# Antibody mutations against an HPr family phosphocarrier protein

The target is an HPr family phosphocarrier protein from a Planctomycetales bacterium.

Target sequence: MASKSGSRIVTVTNPEGLHLRPANALASLAKDFSSAVQVSHRGETVDGKSIMSLATLGAGQGVRLTIFATGEDAEEALDAIEALFADGFGENHDQTQETNQTQVGNDP

Starting antibody Fv, with each chain numbered sequentially: VH: EVQLVESGPALVKPTQTLTLTCSFSGFSLSTEPLLVSWIRQPPGKALEWLALIFDSGDVKYITYSSSLKTRLTISKDTSKSQVVLTMTNMDPVDTATYYCARVTIDDDGTSMPFELWGRGTLVTVSS VL: QPVLTQPPSASGTPGQRVTISCSGSSSNTRILGVSWYQQVPGTAPKLLIYGNDKRPSGVPDRFSGSKSATSASLAISGLQSEDEADYYCAAPIPTSPDFVVFGGGTKLTVL

Computed backbone of the complex, before any changes:
């Protein structure tokens, strides 16, 4: 095992929470890295590369999660995962804009 | 062995609401996680994802295509082992083969969207 | 305007290797968890590859997938006449609220 490990605290900011789409995006992003990735919620730790484990956490908007990564690319994995949460899985940008229906997919 | 069968009208008039049903066999909606999606394909064109329903018993999530979400509703009917899609205000451009499909999960926790497909049902929207 | 771009057509001769690409519409479009489908005209799509490079049971190992951060590739080695079909990629896109986005499809002709 590589000696590198780390953690980040992230907040679920998107209105519908860590539902199946964000869970799939998170698990799929984590699988791009060789490091082991774990997600901790309310004292329970699950595999961050498992869509079912993530989707069934029930983590709603405002919930804080701890992301652990261990491996050669742990820092890169944590940076990428942190950015995904900060972006609200692409759901915040659309929902924080005024109700102009013609600006679908417009990033800040 | 899980099987999915789509059913619904072959012909719908413009402005009407389409109701499609996906029936399951070999899978219990009361005891197993539900991971079902609708996808359509206009004749000669690409596949287009429409909706997904996830229900694990403890948590339930529904997601719609961002371009069509105001017209779509997906639900499950546990008593009939069915998933139902409705699409309002049908237009000739909505003419397509409509598929239901199941997301499955491999032993490593990797999603398989979409491993199981129904054979599809053609819906024509015409006066 | 599909978020995932595929060449509209590809061709090869029996026994050869063919690749089909799938890329985000811009160089910054990250794609996640790519799946690939084969569709013989008149039939439902069939899953060939999921999770970038995994094969479901029953899919021969001459079908293989690979991915970089922003693009993916399906390779078909030992091309056979029955491989003539339409091929679609699909993936979650981090900036799209949709569960997956499909590519526009590639018609593969076996010469």
């Amino acid at each position: 095992m590589a000696s590198k490990s780390g953690s980040r605290i992230v907040t679920v900011t998107n209105p519908e929470g860590l539902h199946l789409r964000p869970a799939n995006a998170l698990a799929s992003l984590a699988k791009d890295f060789s490091s082991a990735v774990q997600v901790s919620h309310r004292g329970e730790t699950v595999d961050g590369k498992s869509i079912m484990s993530l989707a069934t956490l029930g983590a709603g908007q405002g919930v804080r999660l701890t992301i652990f990564a261990t491996g050669e690319d742990a820092e890169e994995a944590l940076d990428a995962i942190e950015a995904l949460f900060a972006d609200g899985f692409g759901e915040n940008h659309d929902q924080t804009q005024e109700t102009n229906q013609t600006q679908v997919g417009n990033d800040p | 062995e899980v099987q999915l069968v789509e059913s619904g009208p072959a012909l719908v008039k413009p402005t009407q609401t389409l109701t499609l049903t996906c029936s399951f066999s070999g899978f219990s909606l009361s005891t197993e996680p539900l991971l079902v999606s609708w996808i359509r394909q206009p004749p000669g064109k690409a596949l287009e994802w429409l909706a997904l329903i996830f229900d694990s018993g403890d948590v339930k999530y529904i997601t719609y295509s961002s371009s069509l979400k105001t017209r779509l509703t997906i639900s499950k009917d546990t008593s009939k082992s069915q998933v139902v899609l409705t699409m309002t205000n049908m237009d000739p451009v909505d003419t397509a083969t409509y598929y239901c499909a199941r997301v499955t999960i491999d032993d490593d926790g990797t999603s398989m969207p979409f491993e199981l497909w129904g054979r599809g049902t053609l819906v024509t929207v015409s006066s | 305007q599909p978020v995932l771009t595929q060449p509209p057509s590809a061709s090869g001769t029996p026994g050869q290797r063919v690749t089909i690409s799938c890329s985000g519409s811009s160089s910054n479009t990250r794609i996640l968890g790519v799946s690939w489908y084969q569709q013989v005209p008149g039939t439902a799509p069939k899953l060939l590859i999921y999770g970038n490079d995994k094969r479901p049971s029953g899919v021969p190992d001459r079908f293989s997938g690979s991915k970089s951060a922003t693009s993916a590739s399906l390779a078909i080695s030992g091309l056979q006449s029955e491989d003539e079909a339409d091929y679609y990629c699909a993936a979650p896109i981090p900036t799209s609220p949709d569960f997956v986005v499909f590519g526009g499809g590639t018609k593969l002709t076996v010469l």

All structures and binding changes here come from a computer model's assessment of each variant, not from measurement.

## Candidate 1

What do light R30G and P92L do to predicted binding?

Result: Decline, and a large one compared with the parent, the best design so far. In the parent, light Arg30 in CDR-L1 rests against target Leu29 and forms a salt bridge with target Asp32, while light Pro92 in CDR-L3 only grazes target Asn24. The variant cannot be placed reliably on the target. Glycine offers neither arginine's charge nor its reach, which may be the cause, but the pair does not separate the two mutations. Neither is kept.

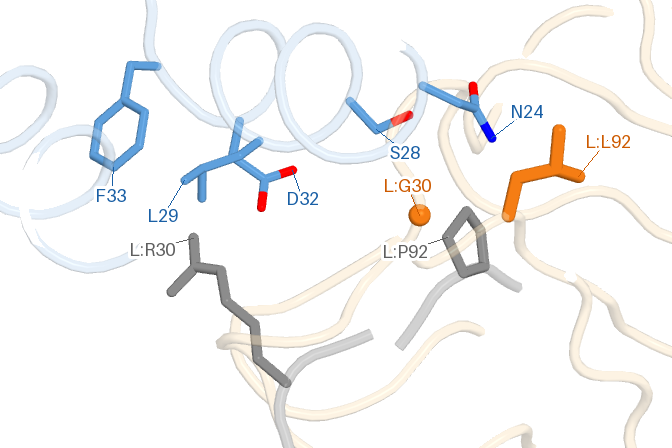
Light R30G and P92L are overlaid on the parent's pose near target Asn24, Leu29 and Asp32, with old side chains gray, new ones orange and target residues blue. Each close-up shows one of several predicted models, with close polar atoms joined by dashes; a bond that most other predictions lack is treated as absent in the text.

## Candidate 2

Should I worry about what light G33D does to binding?

Result: Yes, binding is predicted to worsen greatly. Light Gly33 in CDR-L1 just brushes target Ser28, and with aspartate there the model finds no convincing binding arrangement. A side chain may crowd this spot or restrict a backbone that needs glycine's freedom. The parent stands.

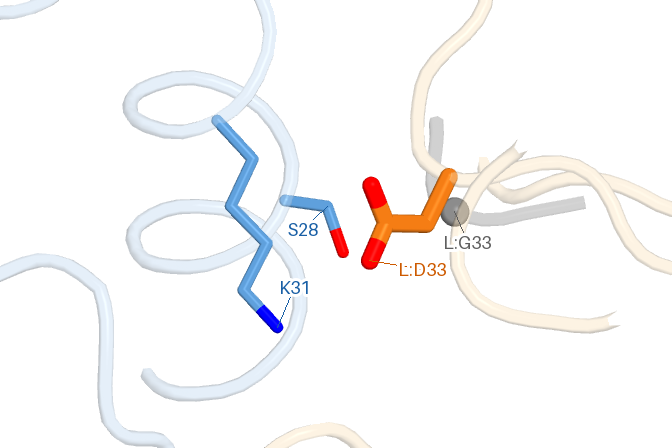
Light G33D is shown with target Ser28 and Lys31.

## Candidate 3

Do heavy V59I and light P92L reduce affinity for the target?

Result: No, they raise the predicted affinity. Heavy Ile59 in CDR-H2 lies against target Thr56, as valine did. Light Leu92 packs along target Arg21, Asn24 and Ala25, where proline hardly reached Asn24. Heavy Ser111 loses its packing with target Ile51, and light Phe99 with target Asn24.

Leucine's fuller coverage of the helix is a plausible explanation, though the isoleucine may contribute. Both mutations enter the parent. Since Leu92 is tolerated here, R30G becomes the likelier culprit in candidate 1.

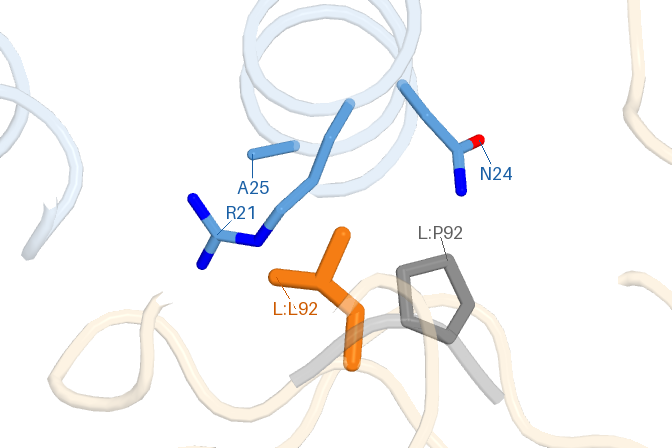
Light P92L is shown with target Arg21, Asn24 and Ala25.

## Candidate 4

Does the light G33K variant bind less or more avidly than the parent?

Result: Much less avidly, the model predicts. Where glycine skimmed target Ser28, lysine presses against it and hydrogen-bonds to target Asn24. However, heavy Leu35 leaves target Leu20, heavy Ile105 leaves target Met52, and heavy Gly109 loses its backbone hydrogen bond with target Ile51. With both charges faring badly at light position 33, the trouble is probably the added bulk or the loss of flexibility. Glycine stays.

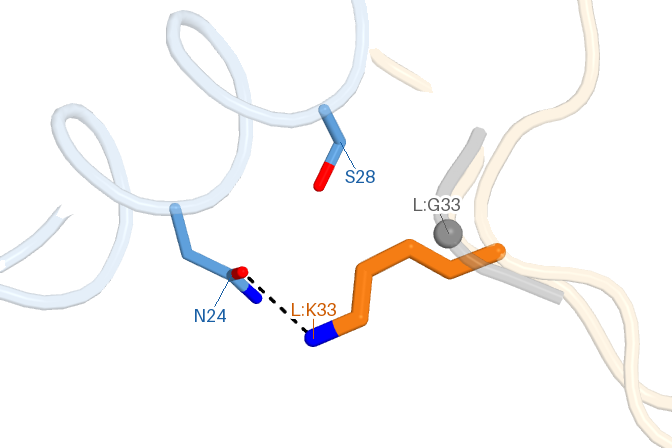
Light G33K is shown with target Asn24 and Ser28.

## Candidate 5

What do heavy F54W and light L32F do to binding?

Result: They impair predicted binding. Heavy Trp54 in CDR-H2 retains phenylalanine's contacts with target Leu20 and Met52 and adds Ala55. Light Phe32 in CDR-L1 covers target Ala25, Ser28 and Leu29, just as leucine does. These contacts do not explain the decline, although either larger ring might fit less comfortably. Both mutations are dropped.

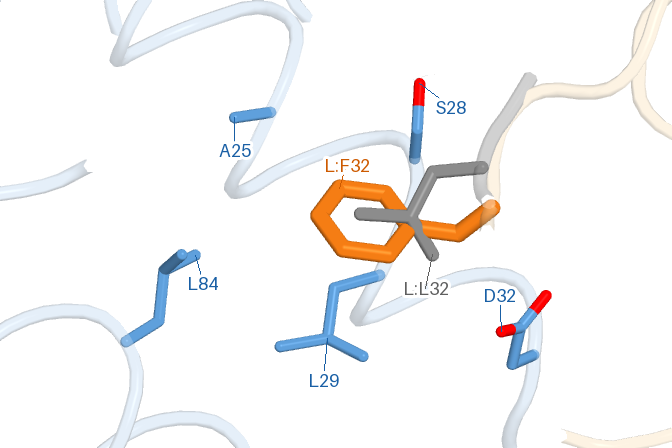
Light L32F is shown with target Ala25, Ser28, Leu29, Asp32 and Leu84.

## Candidate 6

Which word sums up the predicted effect of light F99H on binding?

Result: Decline, by a wide margin. Light Phe99 in CDR-L3 nestles against target Leu20 and Arg21. Histidine makes no lasting contact, and the antibody adopts a different pose. Its smaller, more polar ring is probably a poor partner for leucine and the hydrocarbon stretch of arginine. The parent keeps Phe99.

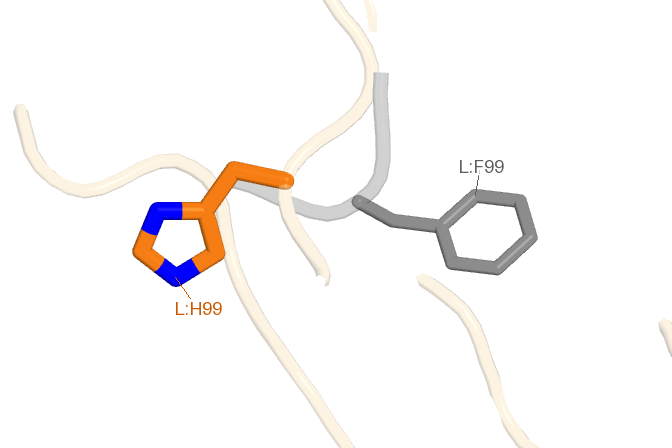
Light F99H is shown with the parent overlaid on the new pose and no target residue near enough to draw.

## Candidate 7

Is light P94L a cause for concern about binding?

Result: No, it is expected to enhance binding. Light Pro94 in CDR-L3 sits at the fringe of target Arg21, Leu84, Phe89 and Gly90, whereas leucine packs directly against Leu84. The pose shifts, costing heavy Leu35 its contact with target Leu20 and light Ile93 its backbone hydrogen bond to target Arg21. A well-fitting hydrophobic contact seems to outweigh these losses, and Leu94 is carried forward.

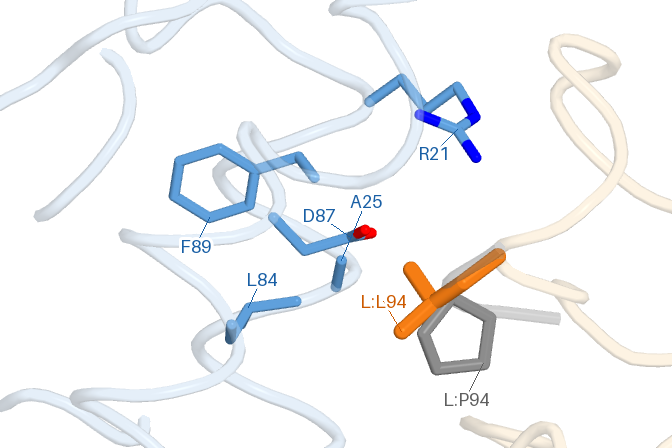
Light P94L is shown with target Arg21, Ala25, Leu84, Asp87 and Phe89.

## Candidate 8

Does light L94I lower affinity for the target?

Result: Yes, it lowers the predicted affinity. Isoleucine meets target Leu84 as leucine does, but the pose moves. The two residues are equal in size and similarly hydrophobic, so shape is the likely difference: isoleucine branches closer to the backbone. Leu94 remains.

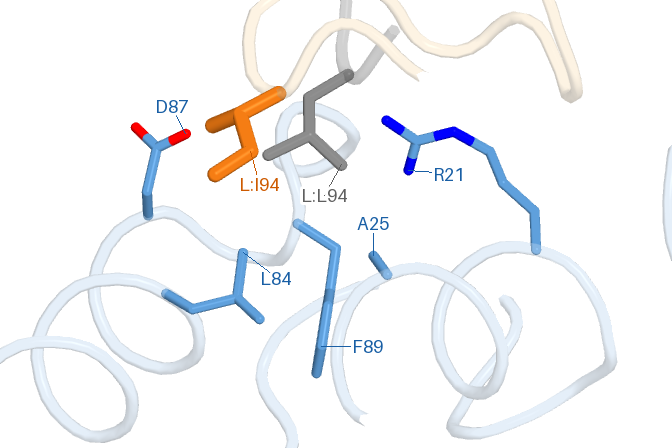
Light L94I is shown with target Arg21, Ala25, Leu84, Asp87 and Phe89.

## Candidate 9

With heavy T104L and light I31L, does the antibody bind less or more avidly?

Result: More avidly, according to the prediction. Heavy position 104 in CDR-H3 has no stable target contact as either residue. Light position 31 in CDR-L1 goes from none to a faint touch on target Asp32. Light Ile93 regains its backbone hydrogen bond to target Arg21, while light Asn52 loses a hydrogen bond to target Asp32. Direct contacts explain little here, so the benefit may come from how the loops settle. Both mutations join the parent.

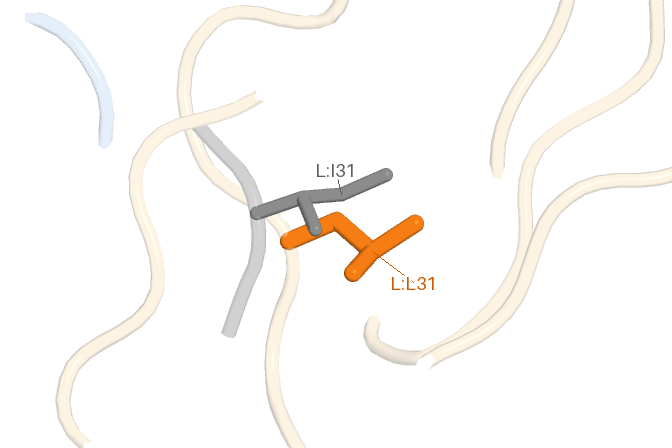
Light I31L is shown with no target residue close enough to appear.

## Candidate 10

How do light L32I and I93D affect binding?

Result: They weaken it in the model. Light Ile32 keeps leucine's contacts with target Ala25, Ser28 and Leu29. In CDR-L3, light Asp93 only glances off target Arg21, without the backbone hydrogen bond that isoleucine makes. Light Leu92 also loses target Asn24, although light Asn52 recovers its bond to target Asp32. Placing an acid near arginine yields no salt bridge here, but either mutation could account for the decline. Neither is retained.

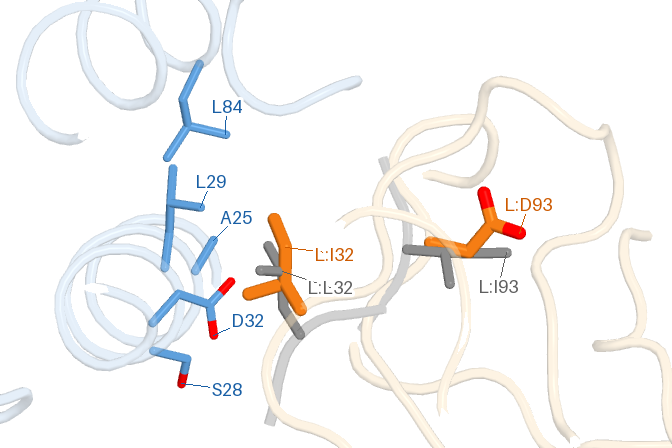
Light L32I and I93D are shown with target Ala25, Ser28, Leu29, Asp32 and Leu84.

## Candidate 11

What change in predicted binding follows light I93T and P97L?

Result: None, or nearly so. Both CDR-L3 positions keep their backbone hydrogen bonds to target Arg21, and light Leu97 adds packing against target Glu91 and Asp94. Light Asn52 gains a hydrogen bond to target Asp32, but target Arg21 loses its packing with light Leu92 and its bond to the backbone of light Asp98. The gains and losses may cancel, and the parent is unchanged.

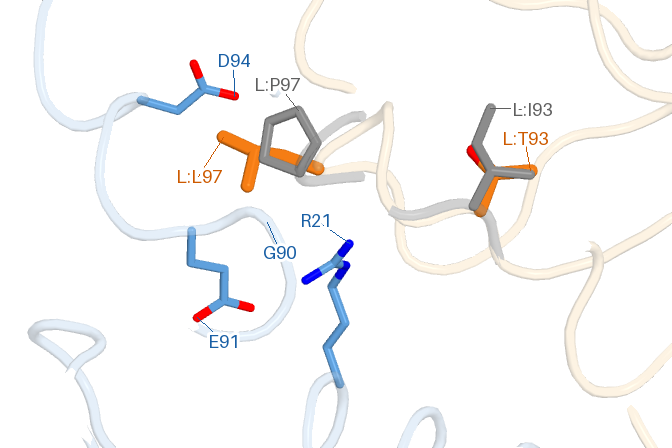
Light I93T and P97L are shown with target Arg21, Gly90, Glu91 and Asp94.

## Candidate 12

Should I be worried about binding with light L94R and D98Y?

Result: Yes, predicted binding falls sharply. Light Leu94 lies against target Leu84 and Phe89 in this parent. Arginine gives up Phe89, packs against target Ala83 and Leu84, and hydrogen-bonds to the backbone of Ala83, while its own backbone bonds with that of target Gly90. Light Tyr98 in CDR-L3 preserves aspartate's backbone bond to target Arg21.

A charge on a hydrophobic patch could be costly, as could removing an acid near target Arg21. The pair cannot distinguish these explanations, and both mutations are discarded.

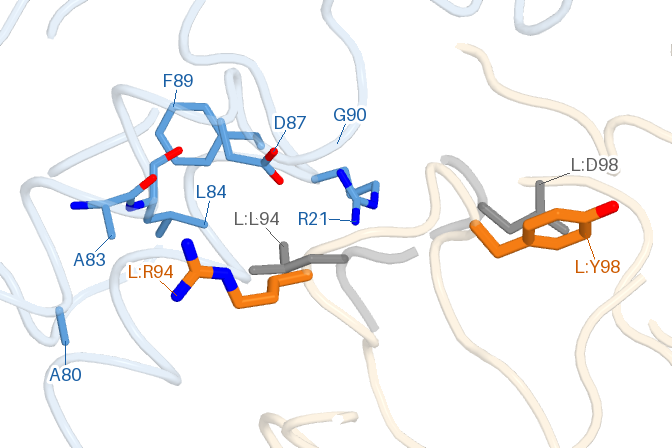
Light L94R and D98Y are shown with target Arg21, Ala83, Leu84, Phe89 and Gly90.

## Candidate 13

Do light L31I and L32F reduce affinity?

Result: Yes, the modelled affinity drops. Restoring light Ile31 removes the faint contact with target Asp32. Light Phe32 keeps target Ser28 and Leu29 but loses Ala25. The pose shifts, and light Arg30 no longer rests on target Leu29. Together the mutations appear to unsettle CDR-L1 on the helix, so both leucines stay.

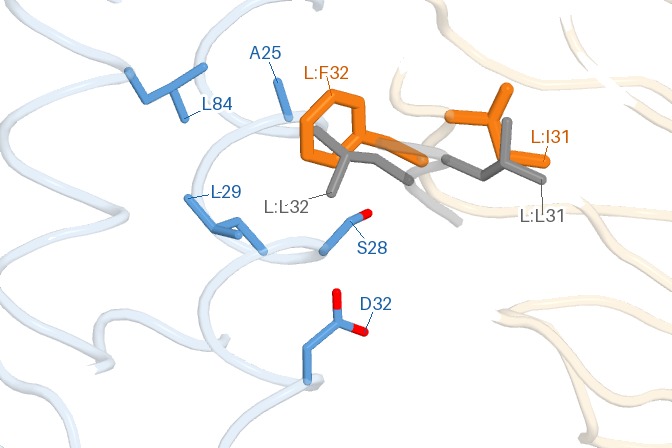
Light L31I and L32F are shown with target Ala25, Ser28, Leu29, Asp32 and Leu84.

## Candidate 14

Does the variant with light L32F and L94F bind less or more avidly than the parent?

Result: Far less avidly, by prediction. Light Phe32 retains all of leucine's partners, and light Phe94 adds target Ala25 and Gly90 to Leu84 and Phe89. Yet the pose shifts, light Arg30 loses both target Leu29 and its salt bridge with target Asp32, and heavy Tyr61 loses a hydrogen bond to target His19. Two bulky rings meeting around target Ala25 may push the antibody out of position. Neither mutation is kept.

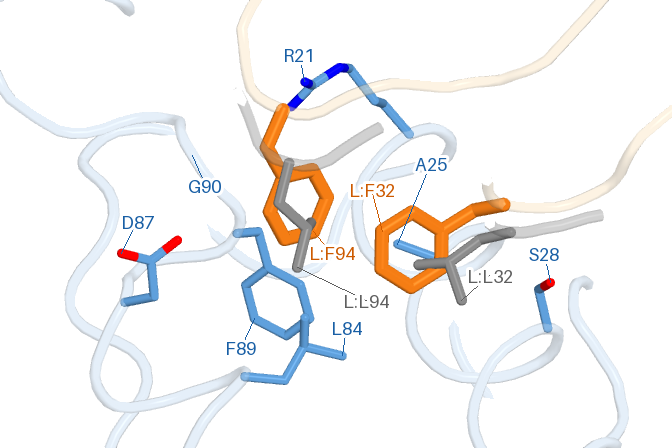
Light L32F and L94F are shown with target Ala25, Ser28, Leu84, Phe89 and Gly90.

## Candidate 15

What does light L32V do to binding?

Result: It impairs computed binding. The shorter valine still meets target Ser28 and Leu29 but misses Ala25. As the pose shifts, light Leu94 trades target Phe89 for Leu29, and heavy Tyr61 gains packing against target Arg21. This single mutation suggests that leucine's shape suits the site, consistent with the declines in every pair containing light Ile32 or Phe32. The parent stands.

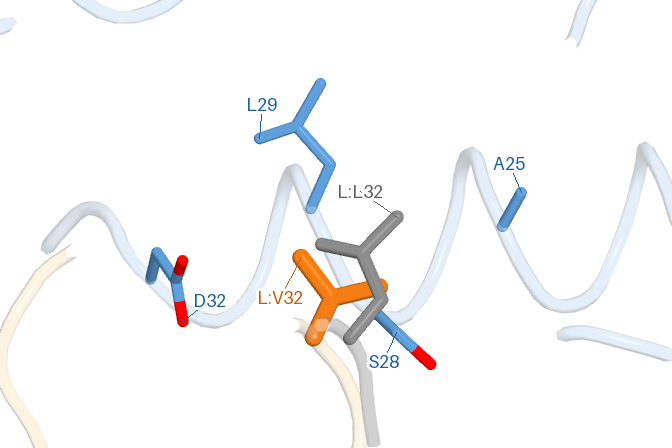
Light L32V is shown with target Ala25, Ser28, Leu29 and Asp32.

## Which design is best overall?

Candidate 9 is best, with far better predicted binding than the start and a confidently modelled interface. It carries heavy V59I and T104L, and light I31L, P92L and P94L.

Final sequence: VH: EVQLVESGPALVKPTQTLTLTCSFSGFSLSTEPLLVSWIRQPPGKALEWLALIFDSGDIKYITYSSSLKTRLTISKDTSKSQVVLTMTNMDPVDTATYYCARVLIDDDGTSMPFELWGRGTLVTVSS VL: QPVLTQPPSASGTPGQRVTISCSGSSSNTRLLGVSWYQQVPGTAPKLLIYGNDKRPSGVPDRFSGSKSATSASLAISGLQSEDEADYYCAALILTSPDFVVFGGGTKLTVL

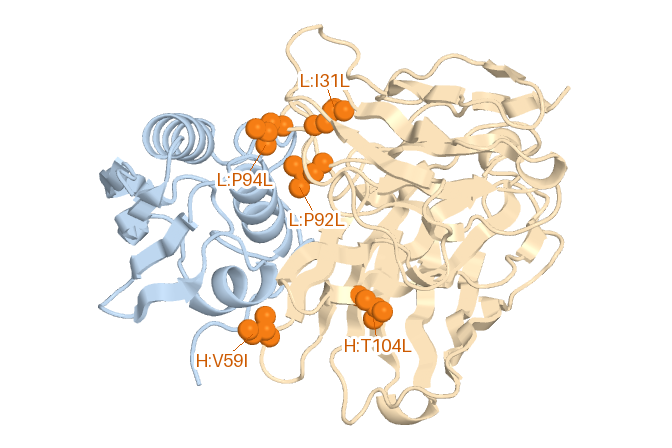
The final complex shows the target in pale blue, the antibody in pale orange and side chains that differ from the start as orange spheres.

## What does this target want from a binder?

The predictions favor hydrophobic side chains of the right shape on the target's helices. Leucine suits light position 32 against target Ala25, Ser28 and Leu29, light 92 against target Arg21, Asn24 and Ala25, and light 94 against target Leu84 and Phe89. Light Phe99 covers target Leu20 and Arg21. Heavy Leu35, Phe54, Ile59, Tyr61 and Ile105 extend the packing over target His19, Leu20, Ile51, Met52 and Thr56, though none is tested alone.

The best model also keeps its polar anchors. Light Arg30 and framework Lys67 pair with target Asp32, and the backbone at light 93, 96, 97 and 98 bonds to target Arg21. Heavy Tyr61, Gly109 and Thr110 hydrogen-bond to target His19, Ile51 and Lys31, respectively.

The predictions argue against charged replacements for light Gly33, histidine at light 99, valine at light 32 and isoleucine at light 94. Removing light Arg30, or placing phenylalanine at light 32 or 94 or arginine at light 94, also looks unfavorable, though only paired mutations show this. Overall, the predictions favor a close fit over extra contacts that displace existing ones.